User: The target is a bacterial RES domain-containing protein.

Target sequence: MDTQLFWRLVKSRYVATAFDGYGARTFGGRWNSRGRECVYLGSSKALCVLETLVHLEIEDIAEGYSFLTIAIPTELIATLDLDTLPKDWQADPAPISTQQIGDQWLADVSNGLLLRVPSTITGEWNALFNPEHPEAKTALLSVKAEPFIIDPRLGKRC

Starting binder: GRARVEIRIRASMTPAEAQAEAERAAAEEGATDVRLRGNDDGELRVTFRLNGERMTFSNESRDPEQRAEMHESEKGIHLILNFENDQ

Backbone model:
Amino acid sequence: MDTQLFWRLVKSRYVATAFDGYGARTFGGRWNSRGRECVYLGSSKALCVLETLVHLEIEDIAEGYSFLTIAIPTELIATLDLDTLPKDWQADPAPISTQQIGDQWLADVSNGLLLRVPSTITGEWNALFNPEHPEAKTALLSVKAEPFIIDPRLGKRC
Amino acid sequence: GRARVEIRIRASMTPAEAQAEAERAAAEEGATDVRLRGNDDGELRVTFRLNGERMTFSNESRDPEQRAEMHESEKGIHLILNFENDQ
Repeated sequence: MDTQLFWRLVKSRYVATAFDGYGARTFGGRWNSRGRECVYLGSSKALCVLETLVHLEIEDIAEGYSFLTIAIPTELIATLDLDTLPKDWQADPAPISTQQIGDQWLADVSNGLLLRVPSTITGEWNALFNPEHPEAKTALLSVKAEPFIIDPRLGKRC
Repeated sequence: GRARVEIRIRASMTPAEAQAEAERAAAEEGATDVRLRGNDDGELRVTFRLNGERMTFSNESRDPEQRAEMHESEKGIHLILNFENDQ
């Protein structure tokens, strides 16, 4: 079976619940409205670190972190057509337009298990994992966790 | 004295409306540069400046002076911030 790896960086105390979709469902994200379950992943560890750093506070530096690695069957991976991106897709706060795109994709499990979406930071791929997909539980069997220490120099402010 | 900021985010609010409500509620105590941000780990964070200081509150903080008390319901999210305001 051909697979591709994706990553998520979490505080170590939340490893057991990292794939339940609670945060995205509760608060919404760029690609999902509140009430829609999904899990945000990155296509590289470096991208996951960057996504964490843009919101890092001093109190976060003392926390332990873990990387979660998951293998996704390539036939269950879709990629957002960048020609369809709304003009305001990078807005902060997140616009309704990108939330609607993710909501519509996630609502139909036949679309796939994972959708690649562009990062507003680098333009590289982040991803939405759909925990409601029939193959989600099987994919979760591949999850590996490893401790990760945020270099304290990354938390310093100039 | 002790200050209390209550932020009510209705289920129907857009991200921009939720941000504006956080700004309105915190401004009653004189706060500026207000940011409301949720992440996909389930943390909801509010930051702002007040009396020249940057303040941070989180539903996951173990420090009572930095804790955002969060209540979820079918109608939305209610955040309560309790802190010392030296004014």

Structures and binding changes alike come from computer predictions, not lab measurements.

The first trial swaps binder G42 for threonine. Is predicted binding stronger or weaker with G42T?

Reply: Far weaker. G42 sits in strand 3, just brushing target Y22, G23 and F27. With threonine there, the binder cannot be placed with confidence. A branched side chain may not fit so close to the target.

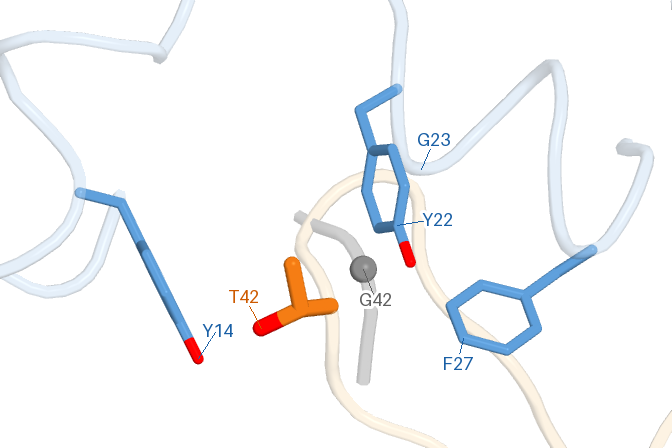
G42T near target Y14, Y22, G23 and F27, with the old side chain gray, the new one orange and target residues blue. Dashes in these pictures mark polar contacts in a single prediction; some don't hold up in repeat predictions, and the text doesn't count them.

User: Is L44Q predicted to bind more tightly than the starting design?

Reply: No, less tightly. Both leucine and glutamine at this strand 3 position rest against target F27, and binder D41 gains a contact with target V10. A polar amide is probably a poorer partner for the aromatic ring.

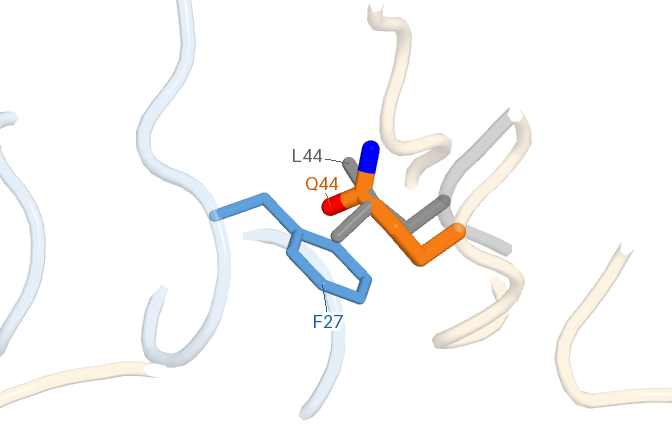
L44Q beside target F27.

User: How does P15R fare in the prediction: better, worse or a tie?

Reply: Worse. P15, in helix 1, lies against target A94 and Q99. Arginine instead hydrogen-bonds to the backbone of target G28. Binder R37 and E72 gain salt bridges to target E57 and R25, while binder R37 and D40 lose theirs to target D92 and R8. This suggests a shift into a less favorable fit.

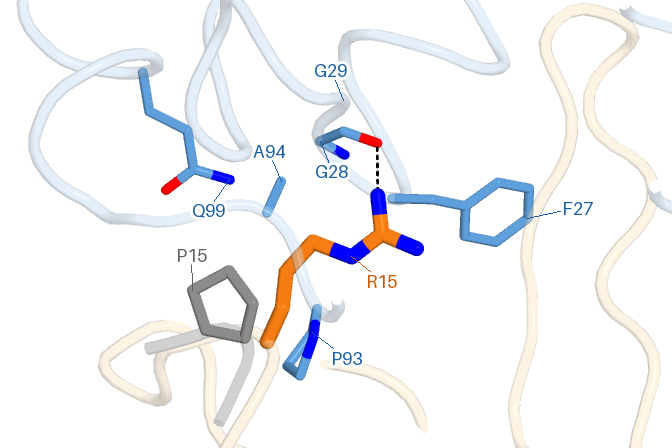
P15R with target F27, G28, G29, P93, A94 and Q99.

User: Does S12A/I77H make modelled binding stronger or weaker?

Reply: Weaker. In a binder loop, A12 now grazes target R34, and M13 gains a backbone hydrogen bond to it. In strand 6, histidine keeps isoleucine's contact with target F27. Its polarity may suit that ring less well, but the swaps' effects cannot be separated.

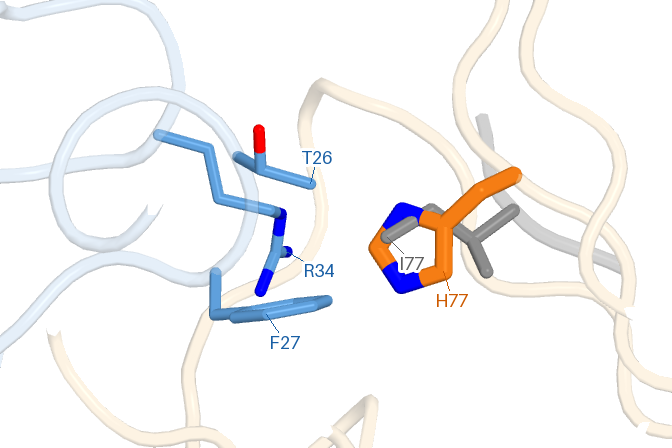
I77H with target T26, F27 and R34.

User: Should I expect tighter binding from R37H?

Reply: Yes, tighter, and it becomes the best design so far. In strand 2, arginine hydrogen-bonds to target H55 and forms a salt bridge with target D92. Histidine gives up both but still leans on H55, while binder D41 gains contact with target V10. A compact ring may simply fit better here.

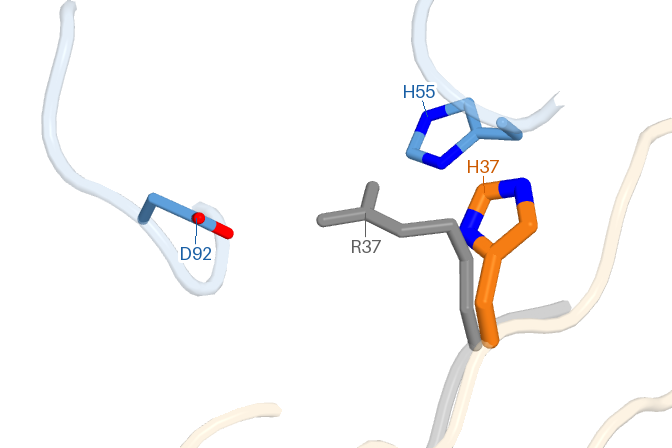
R37H with target H55 and D92.

User: With R37H carried forward, is G42K predicted to be better, worse or tied?

Reply: Worse. Where glycine only skims the target, lysine forms a salt bridge to target D20 and lies against Y22. Those gains apparently do not repay the cost of fitting a side chain here.

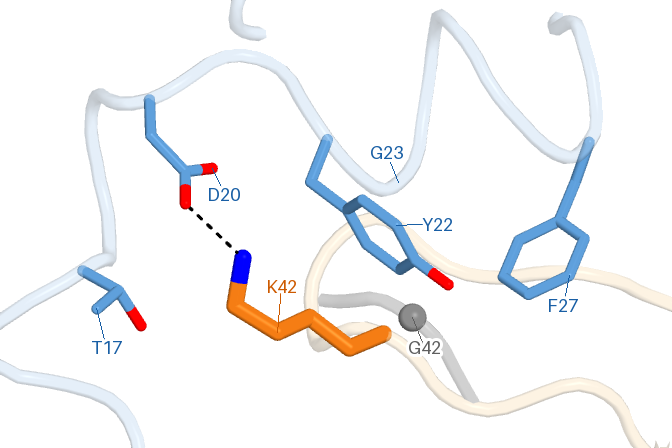
G42K with target T17, D20, Y22, G23 and F27.

User: And G42T on the R37H design: stronger or weaker predicted binding?

Reply: Far weaker. Glycine's light contacts again give way to an uncertain placement of the binder. Together with lysine's result, this suggests the position needs glycine's small size or backbone freedom.

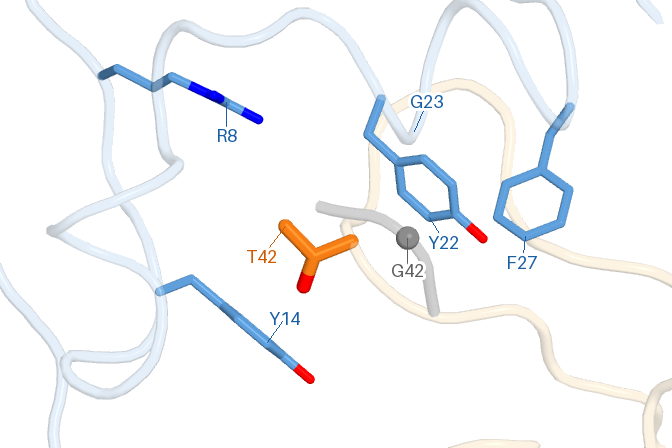
G42T laid onto the earlier design's pose, with target R8, Y14, Y22, G23 and F27.

User: Is D40T modelled to bind more tightly than the best design so far?

Reply: No, far less tightly. This loop residue keeps its backbone hydrogen bond to target R8 and its contact with target Y40, but its salt bridge to R8 becomes a plain hydrogen bond. The negative charge seems to matter.

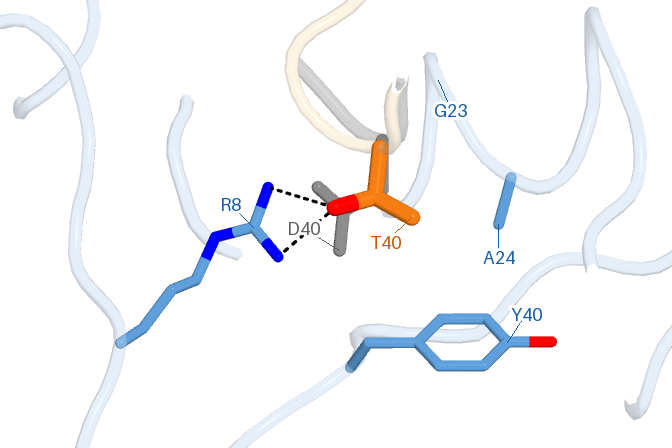
D40T with target R8, G23, A24 and Y40.

User: What is the prediction for N39D/T56V: better, worse or a tie?

Reply: Better, so both swaps join R37H. In strand 2, residue 39 adds target A24 to its faint contacts with G23 and F27. In strand 4, valine loses threonine's glancing contact with target E57. Binder D40 gains a backbone-to-backbone hydrogen bond with target G23, which may seat the loop more firmly, though neither swap can be credited alone.

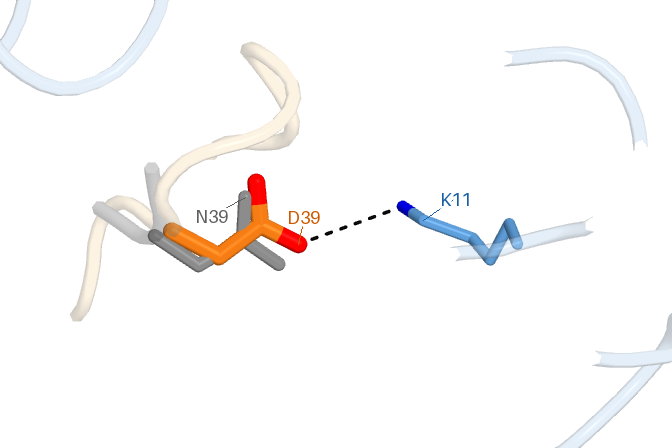
N39D with target K11.

User: Is computed binding stronger or weaker after H37R/D39N?

Reply: Weaker. Both starting residues return while V56 stays. Arginine regains its hydrogen bond to target H55, and residue 39 loses its light touch on target A24. This agrees with the earlier preference for histidine, but leaves the share of D39 unclear.

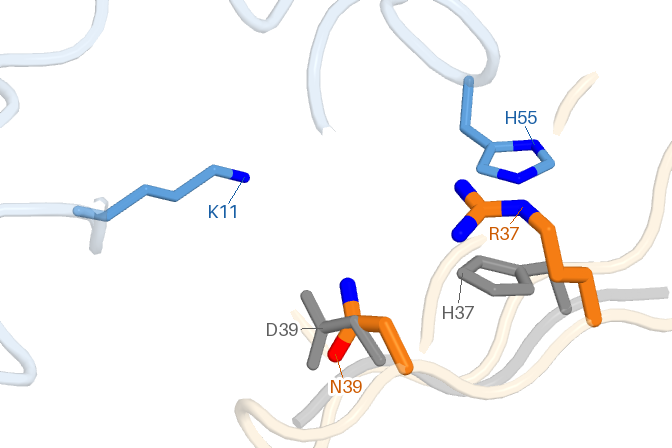
H37R/D39N with target K11 and H55.

User: Does D39S/L44W tighten predicted binding?

Reply: No, it loosens it. Serine loses the faint contact with target A24. Tryptophan meets target F27 as leucine does, and binder I77 gains contact with target T26. Either the added bulk or the lost charge could be responsible.

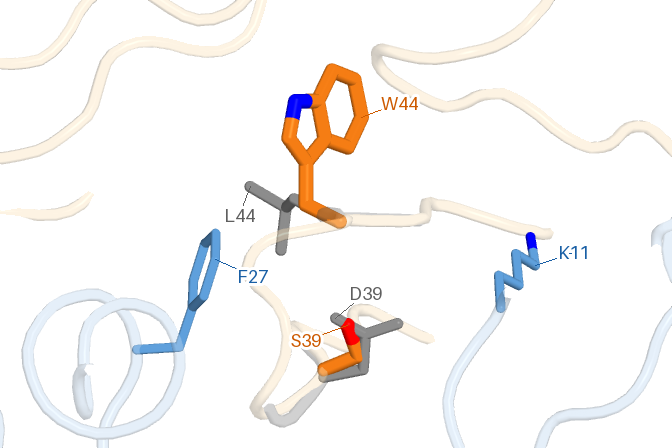
D39S/L44W with target K11 and F27.

User: Is D39S/R54E expected to be better, worse or tied?

Reply: Far worse. Serine again loses touch with target A24. In strand 4, R54 forms a salt bridge with target E59, whereas glutamate puts a negative charge near target E57. Repulsion is a plausible cause, although D39S may contribute.

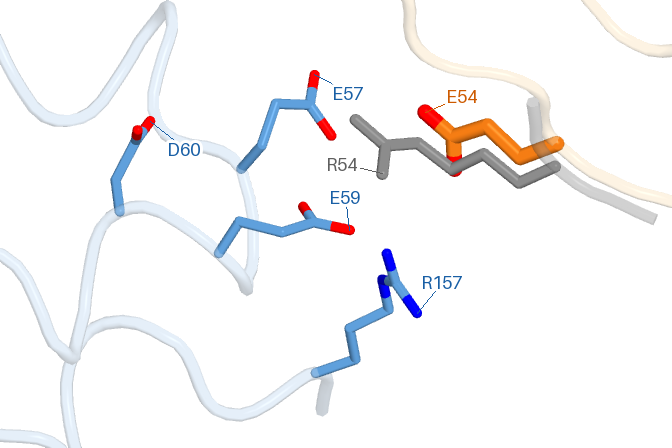
R54E with target E57, E59, D60 and R157.

User: Does A11P give stronger or weaker modelled binding?

Reply: Neither; it is about equal, so A11 stays. This loop alanine grazes target R34. The proline variant makes a backbone hydrogen bond to it, with no evident benefit.

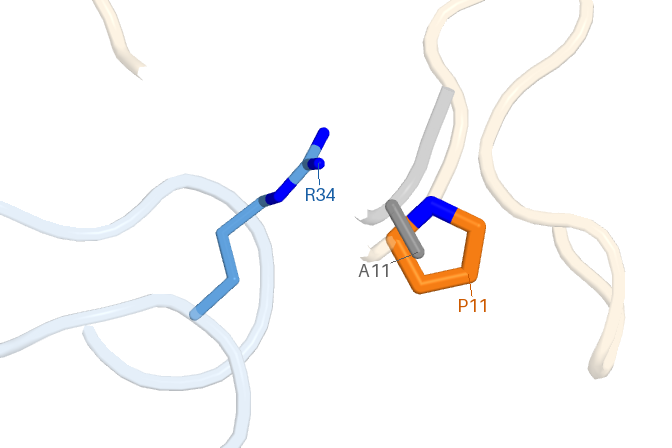
A11P beside target R34.

User: Is R54N predicted to bind more tightly than the best design so far?

Reply: No, less tightly. The salt bridge to target E59 disappears, and asparagine finds no lasting contact. This single swap suggests that a long, positive side chain is useful beside the target's acidic patch.

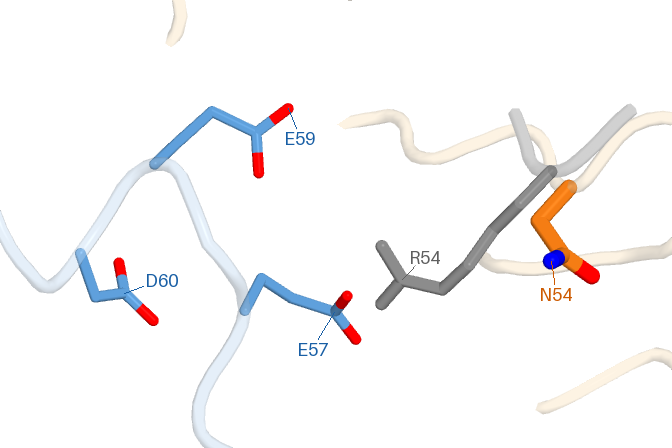
R54N with target E57, E59 and D60.

User: How is L44W/R62A predicted to compare: better, worse or a tie?

Reply: Far worse. Tryptophan still contacts target F27, but binder M70 and I77 both lose their hold on it. Loop position 62 has no consistent target contact before or after. Tryptophan may crowd out its neighbors, but those losses are absent with D39S/L44W, so R62A may matter indirectly.

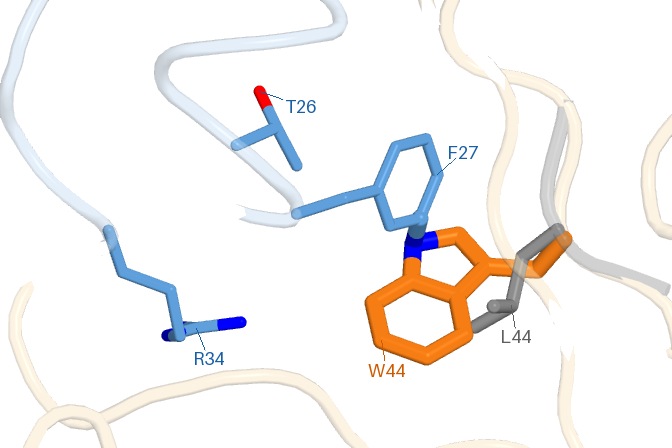
L44W with target T26, F27 and R34.

User: Is expected binding stronger or weaker with E72L?

Reply: Stronger, and the swap is kept. Going into this trial, E72 in strand 5 only skims target Y22, R25, T26 and R34. Leucine settles against T26, probably replacing a poorly used charge with useful nonpolar contact.

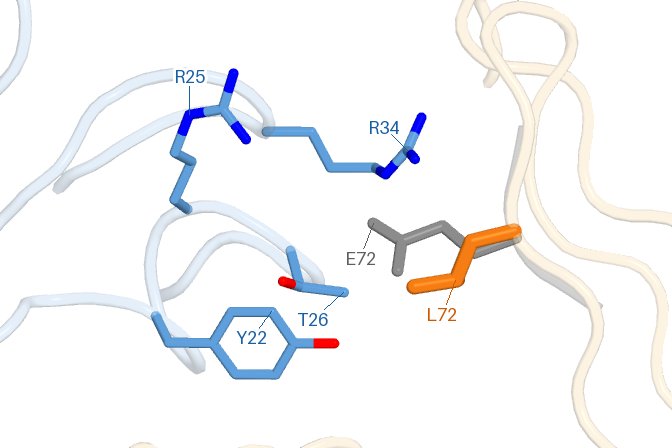
E72L with target Y22, R25, T26 and R34.

User: With L72 in place, does L44V bind more tightly in the prediction?

Reply: No, far less tightly. Valine hardly reaches target F27, and binder M70 loses contact with that ring too. Binder R45 gains a hydrogen bond to the backbone of target H55, apparently too little to compensate. Being nonpolar seems insufficient without leucine's reach.

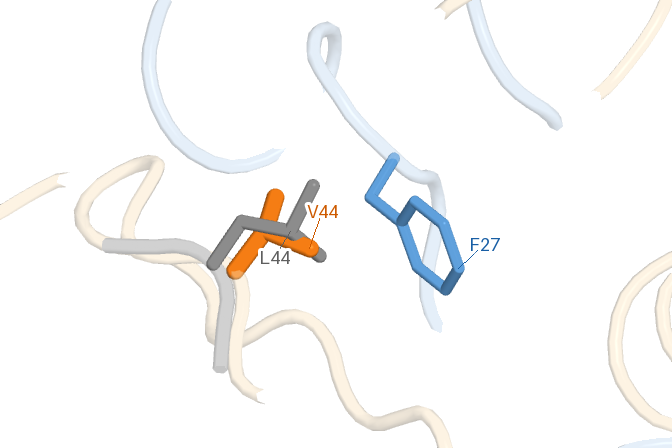
L44V beside target F27.

User: On the design carrying E72L, is A11P predicted to be better, worse or tied?

Reply: Tied, so it is not kept. Alanine and proline both just brush target R34. Binder M13 gains a backbone hydrogen bond to that arginine, without a clear effect.

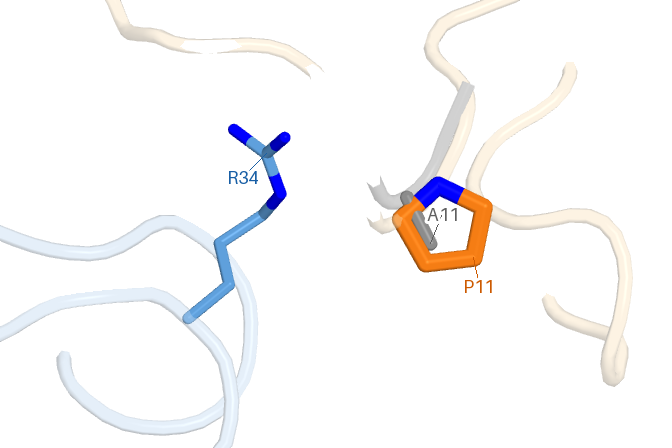
A11P with target R34.

User: Which design is best overall?

Reply: The one carrying R37H/N39D/T56V/E72L. It is predicted to bind far better than the start, with a confidently modelled interface.

Final sequence: GRARVEIRIRASMTPAEAQAEAERAAAEEGATDVRLHGDDDGELRVTFRLNGERMVFSNESRDPEQRAEMHLSEKGIHLILNFENDQ

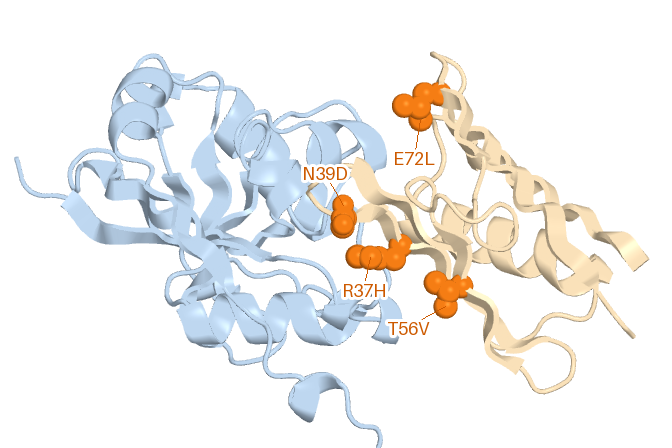
The whole final complex, with the target pale blue, the binder pale orange and side chains that differ from the start as orange spheres.

User: What does this target want from a binder?

Reply: The predictions favor a nonpolar cluster, with binder L44, M70 and I77 around target F27 and binder L72 against target T26. Leucine does best of the residues tried at 44.

They also favor glycine at binder position 42 and aspartate at 40, whose backbone bonds to target R8 and G23. Histidine is preferred to arginine at 37, against target H55, while arginine suits 54, near target E57 and E59. Binder D39 and V56 are supported as a pair. Binder P15 holds a further patch at target A94 and Q99. Salt bridges from binder R35, D41, E43 and R45 to target D92, R8, K11 and D60, respectively, also appear, though no trial tests them.

The predictions argue against adding a side chain at 42, making 44 shorter, polar or probably bulkier, removing the charge at 40 or 54, and putting arginine at 15. An extra hydrogen bond or salt bridge is not enough reason to keep a swap, since several variants gain one and are still predicted to bind more weakly.